A nanobody against an alpha-glucosidase C-terminal domain, replacement by replacement

An arginine lies beside a pair of tyrosines on the target's strands, putting a positive charge into a site that is rich in aromatic and aliphatic side chains. The target is an alpha-glucosidase C-terminal domain-containing protein from Eubacteriales, possibly just one domain of it, and the binder is a nanobody. All structures and binding outcomes here are computer predictions, not measurements.

Target: MFLNKKLIELRKNEDVIAYGDYIQLLEDHPKVYAYERNYNGEKLLVINNFYGEECLVDLSKEIEGLENYNKSILISNYKDSTLDLLNLKLRPYESIVYKLEK

Starting nanobody: QVQLQESGGGLVQAGGSLRLSCAASGRTPSIISNAWFRQTPGKEREFVAAIYFIEQRLLYADSVKGRLTISRGNAKNTVSLQMNVLKPDDTAVYYCAASLSWSPAGDKYWGQGTQVTVSS

A model of the two together, with the target as the first chain:
Amino acid sequence: MFLNKKLIELRKNEDVIAYGDYIQLLEDHPKVYAYERNYNGEKLLVINNFYGEECLVDLSKEIEGLENYNKSILISNYKDSTLDLLNLKLRPYESIVYKLEK
Amino acid sequence: QVQLQESGGGLVQAGGSLRLSCAASGRTPSIISNAWFRQTPGKEREFVAAIYFIEQRLLYADSVKGRLTISRGNAKNTVSLQMNVLKPDDTAVYYCAASLSWSPAGDKYWGQGTQVTVSS
């Protein structure tokens, strides 16, 4: 296992990773697996397309007030993942960890 | 380049157990997750389980929850899939995969696969 020093630092520096509540999202989606972590007004959003075809998802029904968050990407397997969570087009096997803050 | 090698497949009776292992080699220190997939002839490759290293979260397909467990292996750079209470429907080629962070094309690296056959 090649643990990245940046991954270890992100884990240590993000309270929502250490303490956040877990809520599964998109429970009925056949190919996308997602969840959120919540701590002190901060949110971690993990979303995965586990299949080799594109999937379009709209997270506004899953996360109340989504447009009011400041959004950033903590890590992704693609170099250029989008911050548009209302019309999120997940490319083959795209896996993203977002940080959402108020 | 990351190279992945699976081991531990074989023939087992229904209700039995197997432990699959996936060893990663090569020096690409940007792996964000490892996952297991499985495939039967004529069907698309199906997600089974994943482990995320940023928070060590485990994800499972509904069809395997409670029976299969993904974990870090005992050896360095290994991931394991403990398979309990196996059913004939679990018969498949099992593939280990690794996802690298910040890849221009979202590259996913796959092992060669290991056959698991569950007889009734």

Numbering runs sequentially along each chain, with no antibody scheme. That arginine is target R37, and the tyrosines are Y22 and Y35. The nanobody's CDR2 faces them, CDR3 runs along target I73 to K79, and framework residues cover target F50, Y51 and Y93. Every replacement is in the nanobody, and each variant is compared with the parent, meaning the best design so far.

Variant 1. S101Y replaces a CDR3 serine that rests against target I75. Predicted binding is about the same, so the parent stays. The tyrosine keeps I75 and reaches target K6, but nanobody W102 loses target L74, and two hydrogen bonds near the target's N-terminus disappear. The gains and losses may simply cancel.

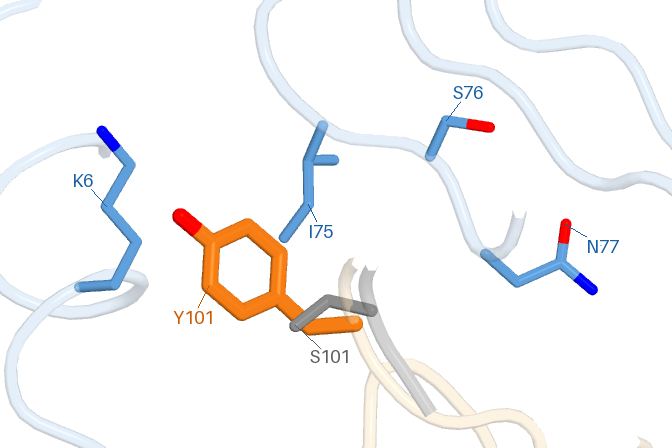
S101Y near target K6, I75, S76 and N77, with the old side chain gray, the new one orange and target residues blue. Here and below, any dashes link polar atoms that lie close in one sampled model; the text goes by what most predictions agree on, which may be fewer bonds.

Variant 2. R57A shortens a CDR2 arginine that lies against target Y22 and Y35, close to the like charge of target R37. Predicted binding is weaker, and the arginine stays. Alanine touches only Y35, and a few contacts elsewhere go too, including the hydrogen bond from nanobody Y52 to target S95. Whatever arginine offers beside these rings apparently outweighs the cost of a nearby positive charge.

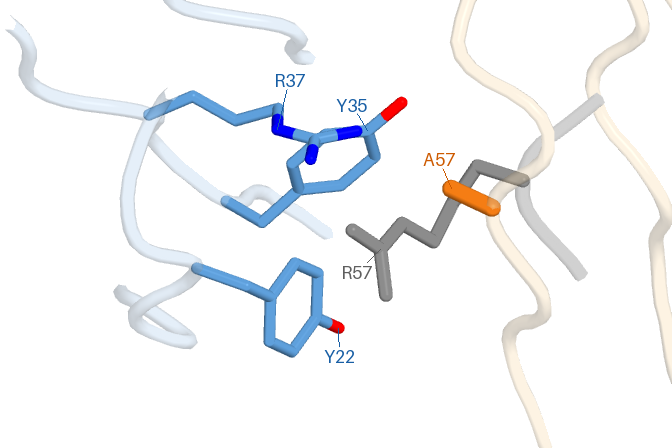
R57A with target Y22, Y35 and R37.

Variant 3. E55D takes one methylene out of a CDR2 glutamate that forms a salt bridge with target R37 and both touches and hydrogen-bonds to target Y35. The variant has stronger predicted binding and becomes the parent. Aspartate keeps all of those interactions. Elsewhere, nanobody I32 gains target S76 and nanobody F53 gains target F2, while nanobody N77 loses a hydrogen bond to F2. A shorter acid has less freedom to lose on binding, and it may let the loop sit closer.

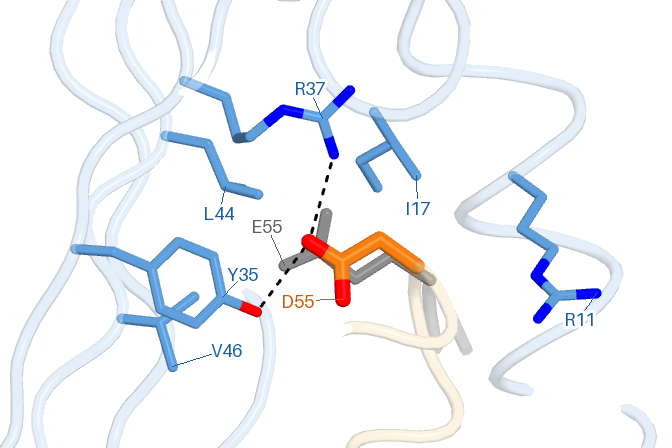
E55D among target R11, I17, Y35, R37, L44 and V46.

Variant 4. S103T and A105D come together in CDR3. S103 pairs its backbone with that of target N77, while A105 only grazes target Y78. Predicted binding is stronger, and both replacements carry forward. T103 makes backbone hydrogen bonds with target N77 and K79, and its hydroxyl also bonds to the N77 backbone. The backbone of D105 bonds to Y78. The fuller hydrogen-bond network probably secures CDR3 along this loop, though neither replacement can be credited alone.

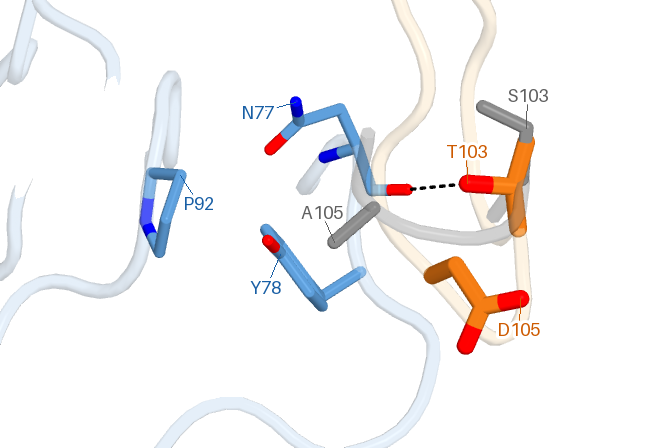
S103T and A105D beside target N77, Y78 and P92.

Variant 5. I32L moves the branch point of a CDR1 side chain that contacts target I75 and N77. There is no real change in predicted binding, and isoleucine is retained. Leucine touches the same residues, which suggests that either shape fills this spot adequately.

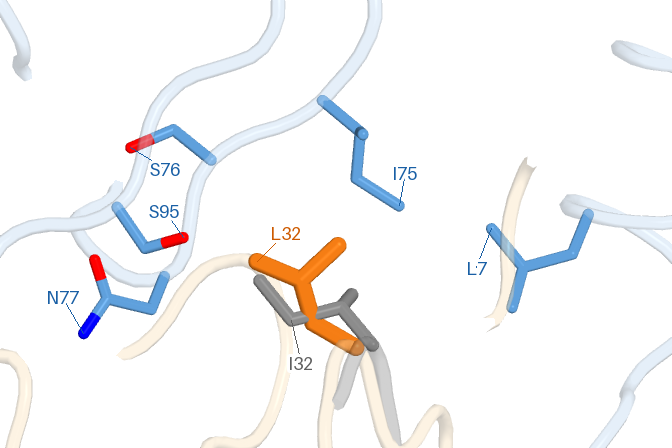
I32L with target L7, I75, S76, N77 and S95.

Variant 6. W102R replaces the CDR3 tryptophan that spreads across target I73, L74, I75, S76 and K79 and pairs its backbone with S76. Predicted binding is far weaker, so the parent stands. The variant has no reliable docked arrangement from which to read contacts. Plausibly, a flexible cation is a poor substitute for a broad ring on a partly hydrophobic patch that already has a lysine beside it.

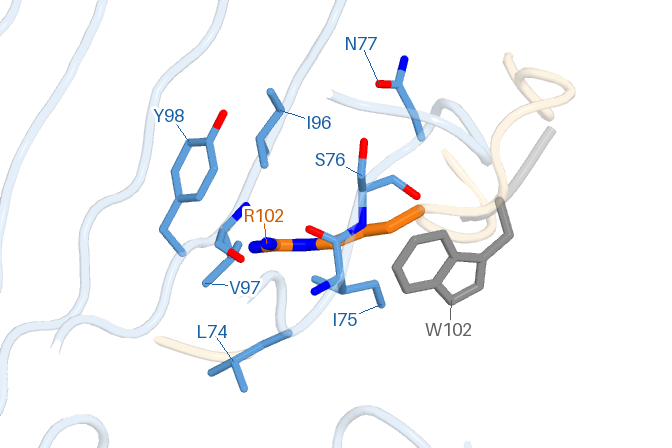
W102R, overlaid on the parent's pose, with target L74 to N77 and I96 to Y98.

Variant 7. T28F puts an aromatic ring at a CDR1 position with no consistent target contact. Predicted binding holds level, and the replacement is not kept. Phenylalanine finds no lasting partner either, while one hydrogen bond near the target's N-terminus is traded for another. Extra hydrophobic surface probably does little without something to bury it against.

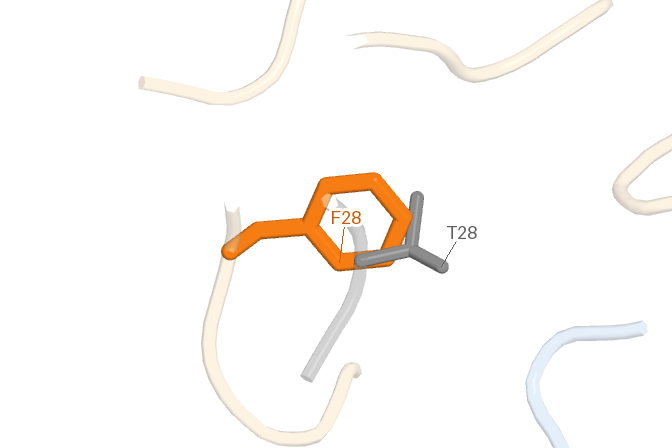
T28F, with no target residue near enough to draw.

Variant 8. D55N and R57Y change both CDR2 charges beside target R37. D55 holds the salt bridge to R37 and the hydrogen bond to target Y35, and R57 lies on target Y22 and Y35. The pair makes predicted binding much weaker and is dropped. No dependable pose emerges. Asparagine cannot form a salt bridge, which is a likely factor, but removing R57 is already costly in variant 2, and the two effects cannot be separated here.

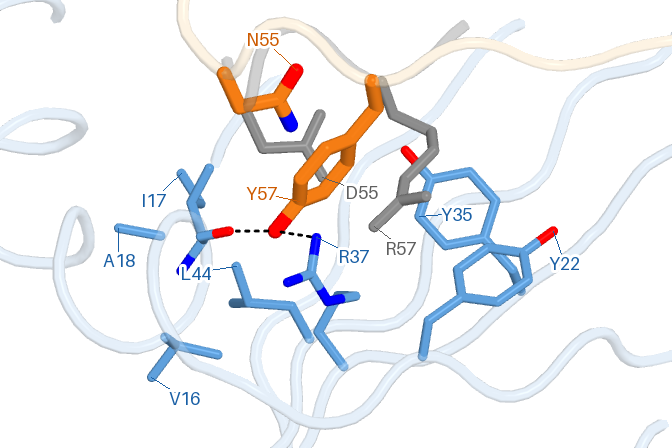
D55N and R57Y with target V16, I17, A18, Y22, Y35, R37 and L44.

Variant 9. R57F, on its own, sets a phenyl ring where arginine meets target Y22 and Y35. Predicted binding comes out weaker, leaving the parent in place. Phenylalanine touches both tyrosines and removes the like-charge pairing with target R37, so the contacts alone do not explain the result. Arginine may make cation–π interactions with the rings that a neutral side chain cannot.

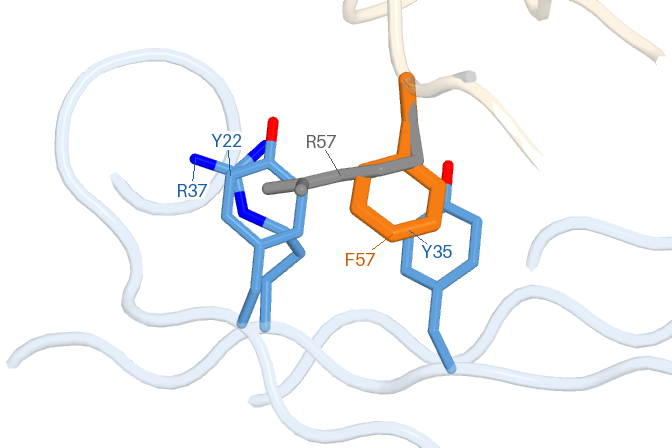
R57F against target Y22, Y35 and R37.

Variant 10. W102Y puts a smaller aromatic in place of the tryptophan covering target I73 to S76 and K79. Predicted binding is essentially unchanged, and tryptophan stays. Tyrosine keeps I75, S76, K79 and the backbone pairing. It gives up packing with I73 and L74, but hydrogen-bonds to the L74 backbone and to target K6, which it also lies against. Taken with variant 6, this suggests that an aromatic ring matters more than tryptophan specifically.

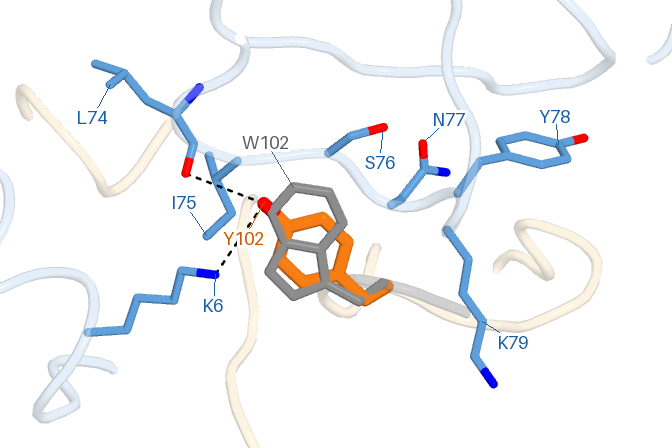
W102Y with target K6 and L74 to K79.

Variant 11. L100K places a charge at a CDR3 leucine that just brushes target N77. The variant matches the parent in predicted binding and is set aside. Lysine only skims target S76 and N77, so this side chain is probably too peripheral for its chemistry to count for much.

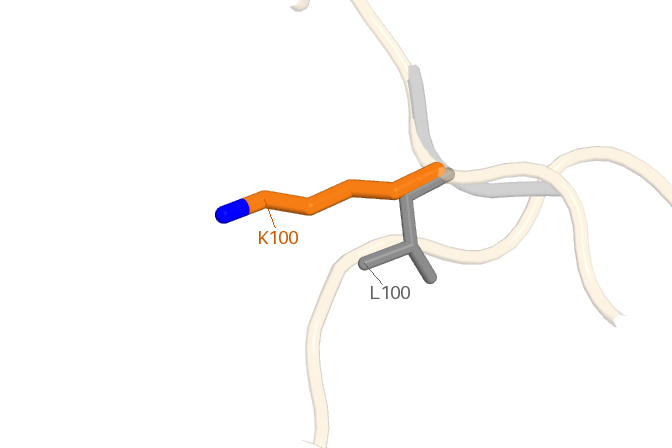
L100K, shown without target residues because none is close enough.

Variant 12. R57L substitutes a branched aliphatic side chain for the arginine on target Y22 and Y35. Predicted binding is weaker, and R57 remains. Leucine reaches both rings, just as phenylalanine does. With small, aromatic and aliphatic replacements all falling short, the likely requirement is arginine's charged, flat head group, whether for the target's tyrosines or for steadying nearby nanobody D55.

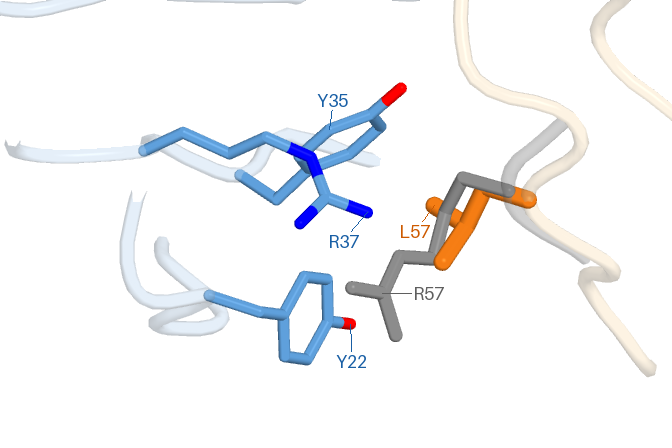
R57L beside target Y22, Y35 and R37.

Variant 13. K108P replaces a lysine near the end of CDR3 that leans on target Y93. This gives stronger predicted binding, and the variant becomes the parent. Proline contacts the same tyrosine, with no new partner to account for the gain. Its ring may sit well on the aromatic face, and its restricted backbone may help hold CDR3 in the bound shape.

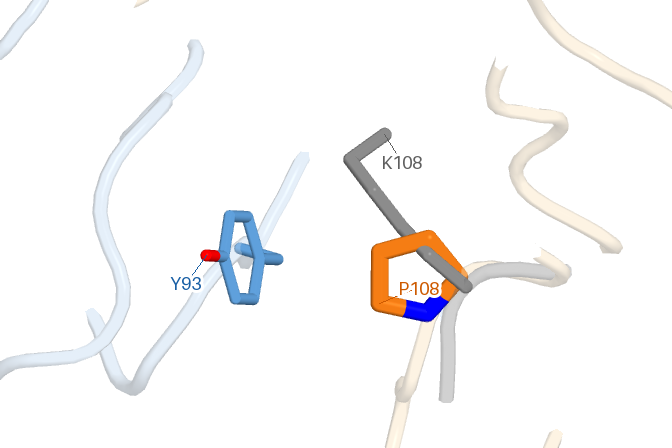
K108P next to target Y93.

Variant 14. L59P and S99P introduce prolines in CDR2 and CDR3. L59 contacts target Y35 and F50, and S99 is at the fringe of target N77. Together they make predicted binding weaker, and neither is kept. P59 leaves both partners for target Y33, while P99 settles against N77. Nanobody Y52 shifts its hydrogen bond from target S95 to N48, and nanobody E44 loses its salt bridge to target K31. Either proline could be straining the backbone, since the residue has no amide hydrogen to donate and little freedom to turn.

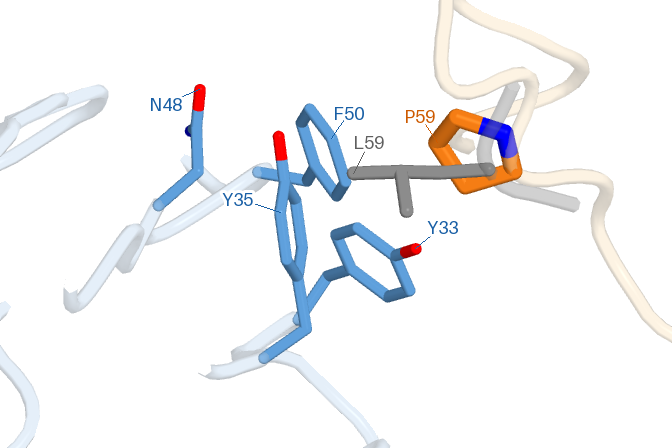
L59P with target Y33, Y35, N48 and F50.

Variant 15. L59T puts a small polar residue in place of the leucine on target Y35 and F50. Predicted binding stays about level, so leucine is retained. Threonine keeps F50 and trades Y35 for target Y33, while nanobody Y52 moves onto Y35 and target N48, perhaps compensating. The E44 salt bridge to target K31 is lost here too, so that loss alone is unlikely to explain variant 14.

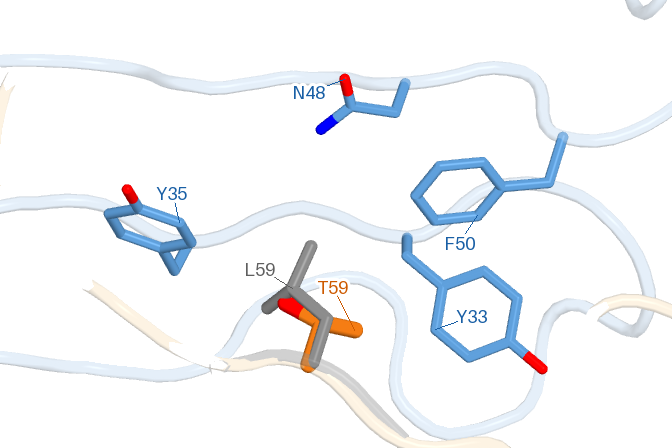
L59T among target Y33, Y35, N48 and F50.

Variant 16. Y52L replaces the CDR2 tyrosine that, in this parent, contacts target V46 and V97 and hydrogen-bonds to target S95. Predicted binding is stronger, and the replacement is kept. Leucine gives up those contacts and lies against target Y35, while nanobody I32 gains target L7. The tyrosine changes partners between variants, which hints at an awkward fit. A smaller nonpolar side chain may let the surrounding residues settle better.

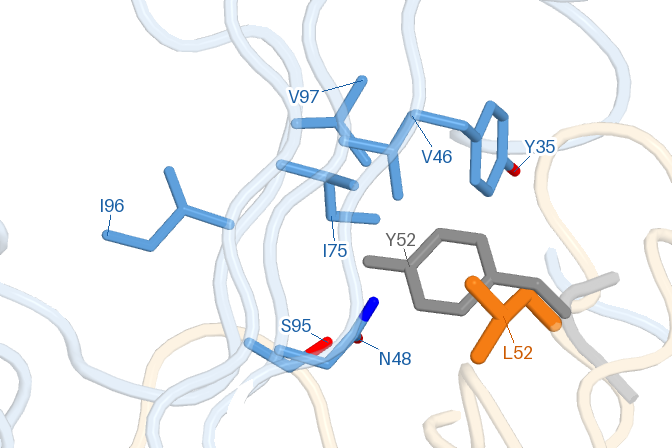
Y52L with target Y35, V46, N48, I75, S95, I96 and V97.

The best design overall is variant 16, which carries Y52L, E55D, S103T, A105D and K108P. Its predicted binding is far stronger than the starting nanobody's, and its interface is modelled with confidence.

Final nanobody: QVQLQESGGGLVQAGGSLRLSCAASGRTPSIISNAWFRQTPGKEREFVAAILFIDQRLLYADSVKGRLTISRGNAKNTVSLQMNVLKPDDTAVYYCAASLSWTPDGDPYWGQGTQVTVSS

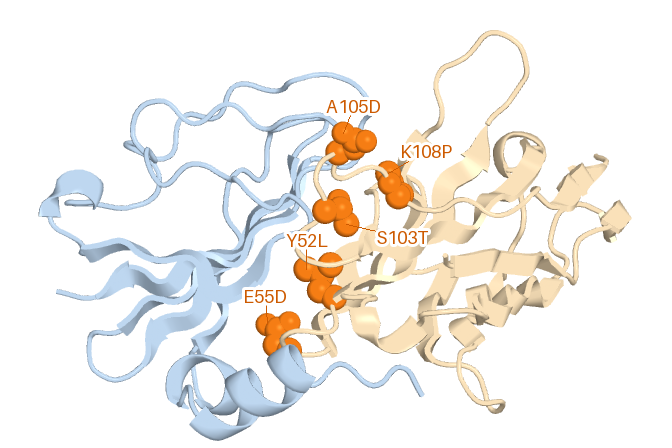
The whole final complex, with the target pale blue, the nanobody pale orange and the side chains that differ from the start as orange spheres.

Around target Y22, Y35 and R37, the predictions favor a short acid at nanobody position 55, arginine at 57 despite the neighboring positive charge, and leucine over tyrosine at 52. Along target I73 to K79, they favor an aromatic ring at 102, either tryptophan or tyrosine, and backbone hydrogen bonding supported by T103 and D105 as a pair. Against target Y93, proline at 108 is preferred to lysine.

The final model also has nanobody F53 and I54 on the helical patch around target L7, and framework F37, F47 and W110 across target F50, Y51 and Y93, though no variant tests these. The replacements tried singly at nanobody positions 28, 32, 59, 100 and 101 make little predicted difference. The predictions argue against arginine at 102, nonpolar substitutes at 57, neutralizing 55 and 57 together, and paired prolines at 59 and 99.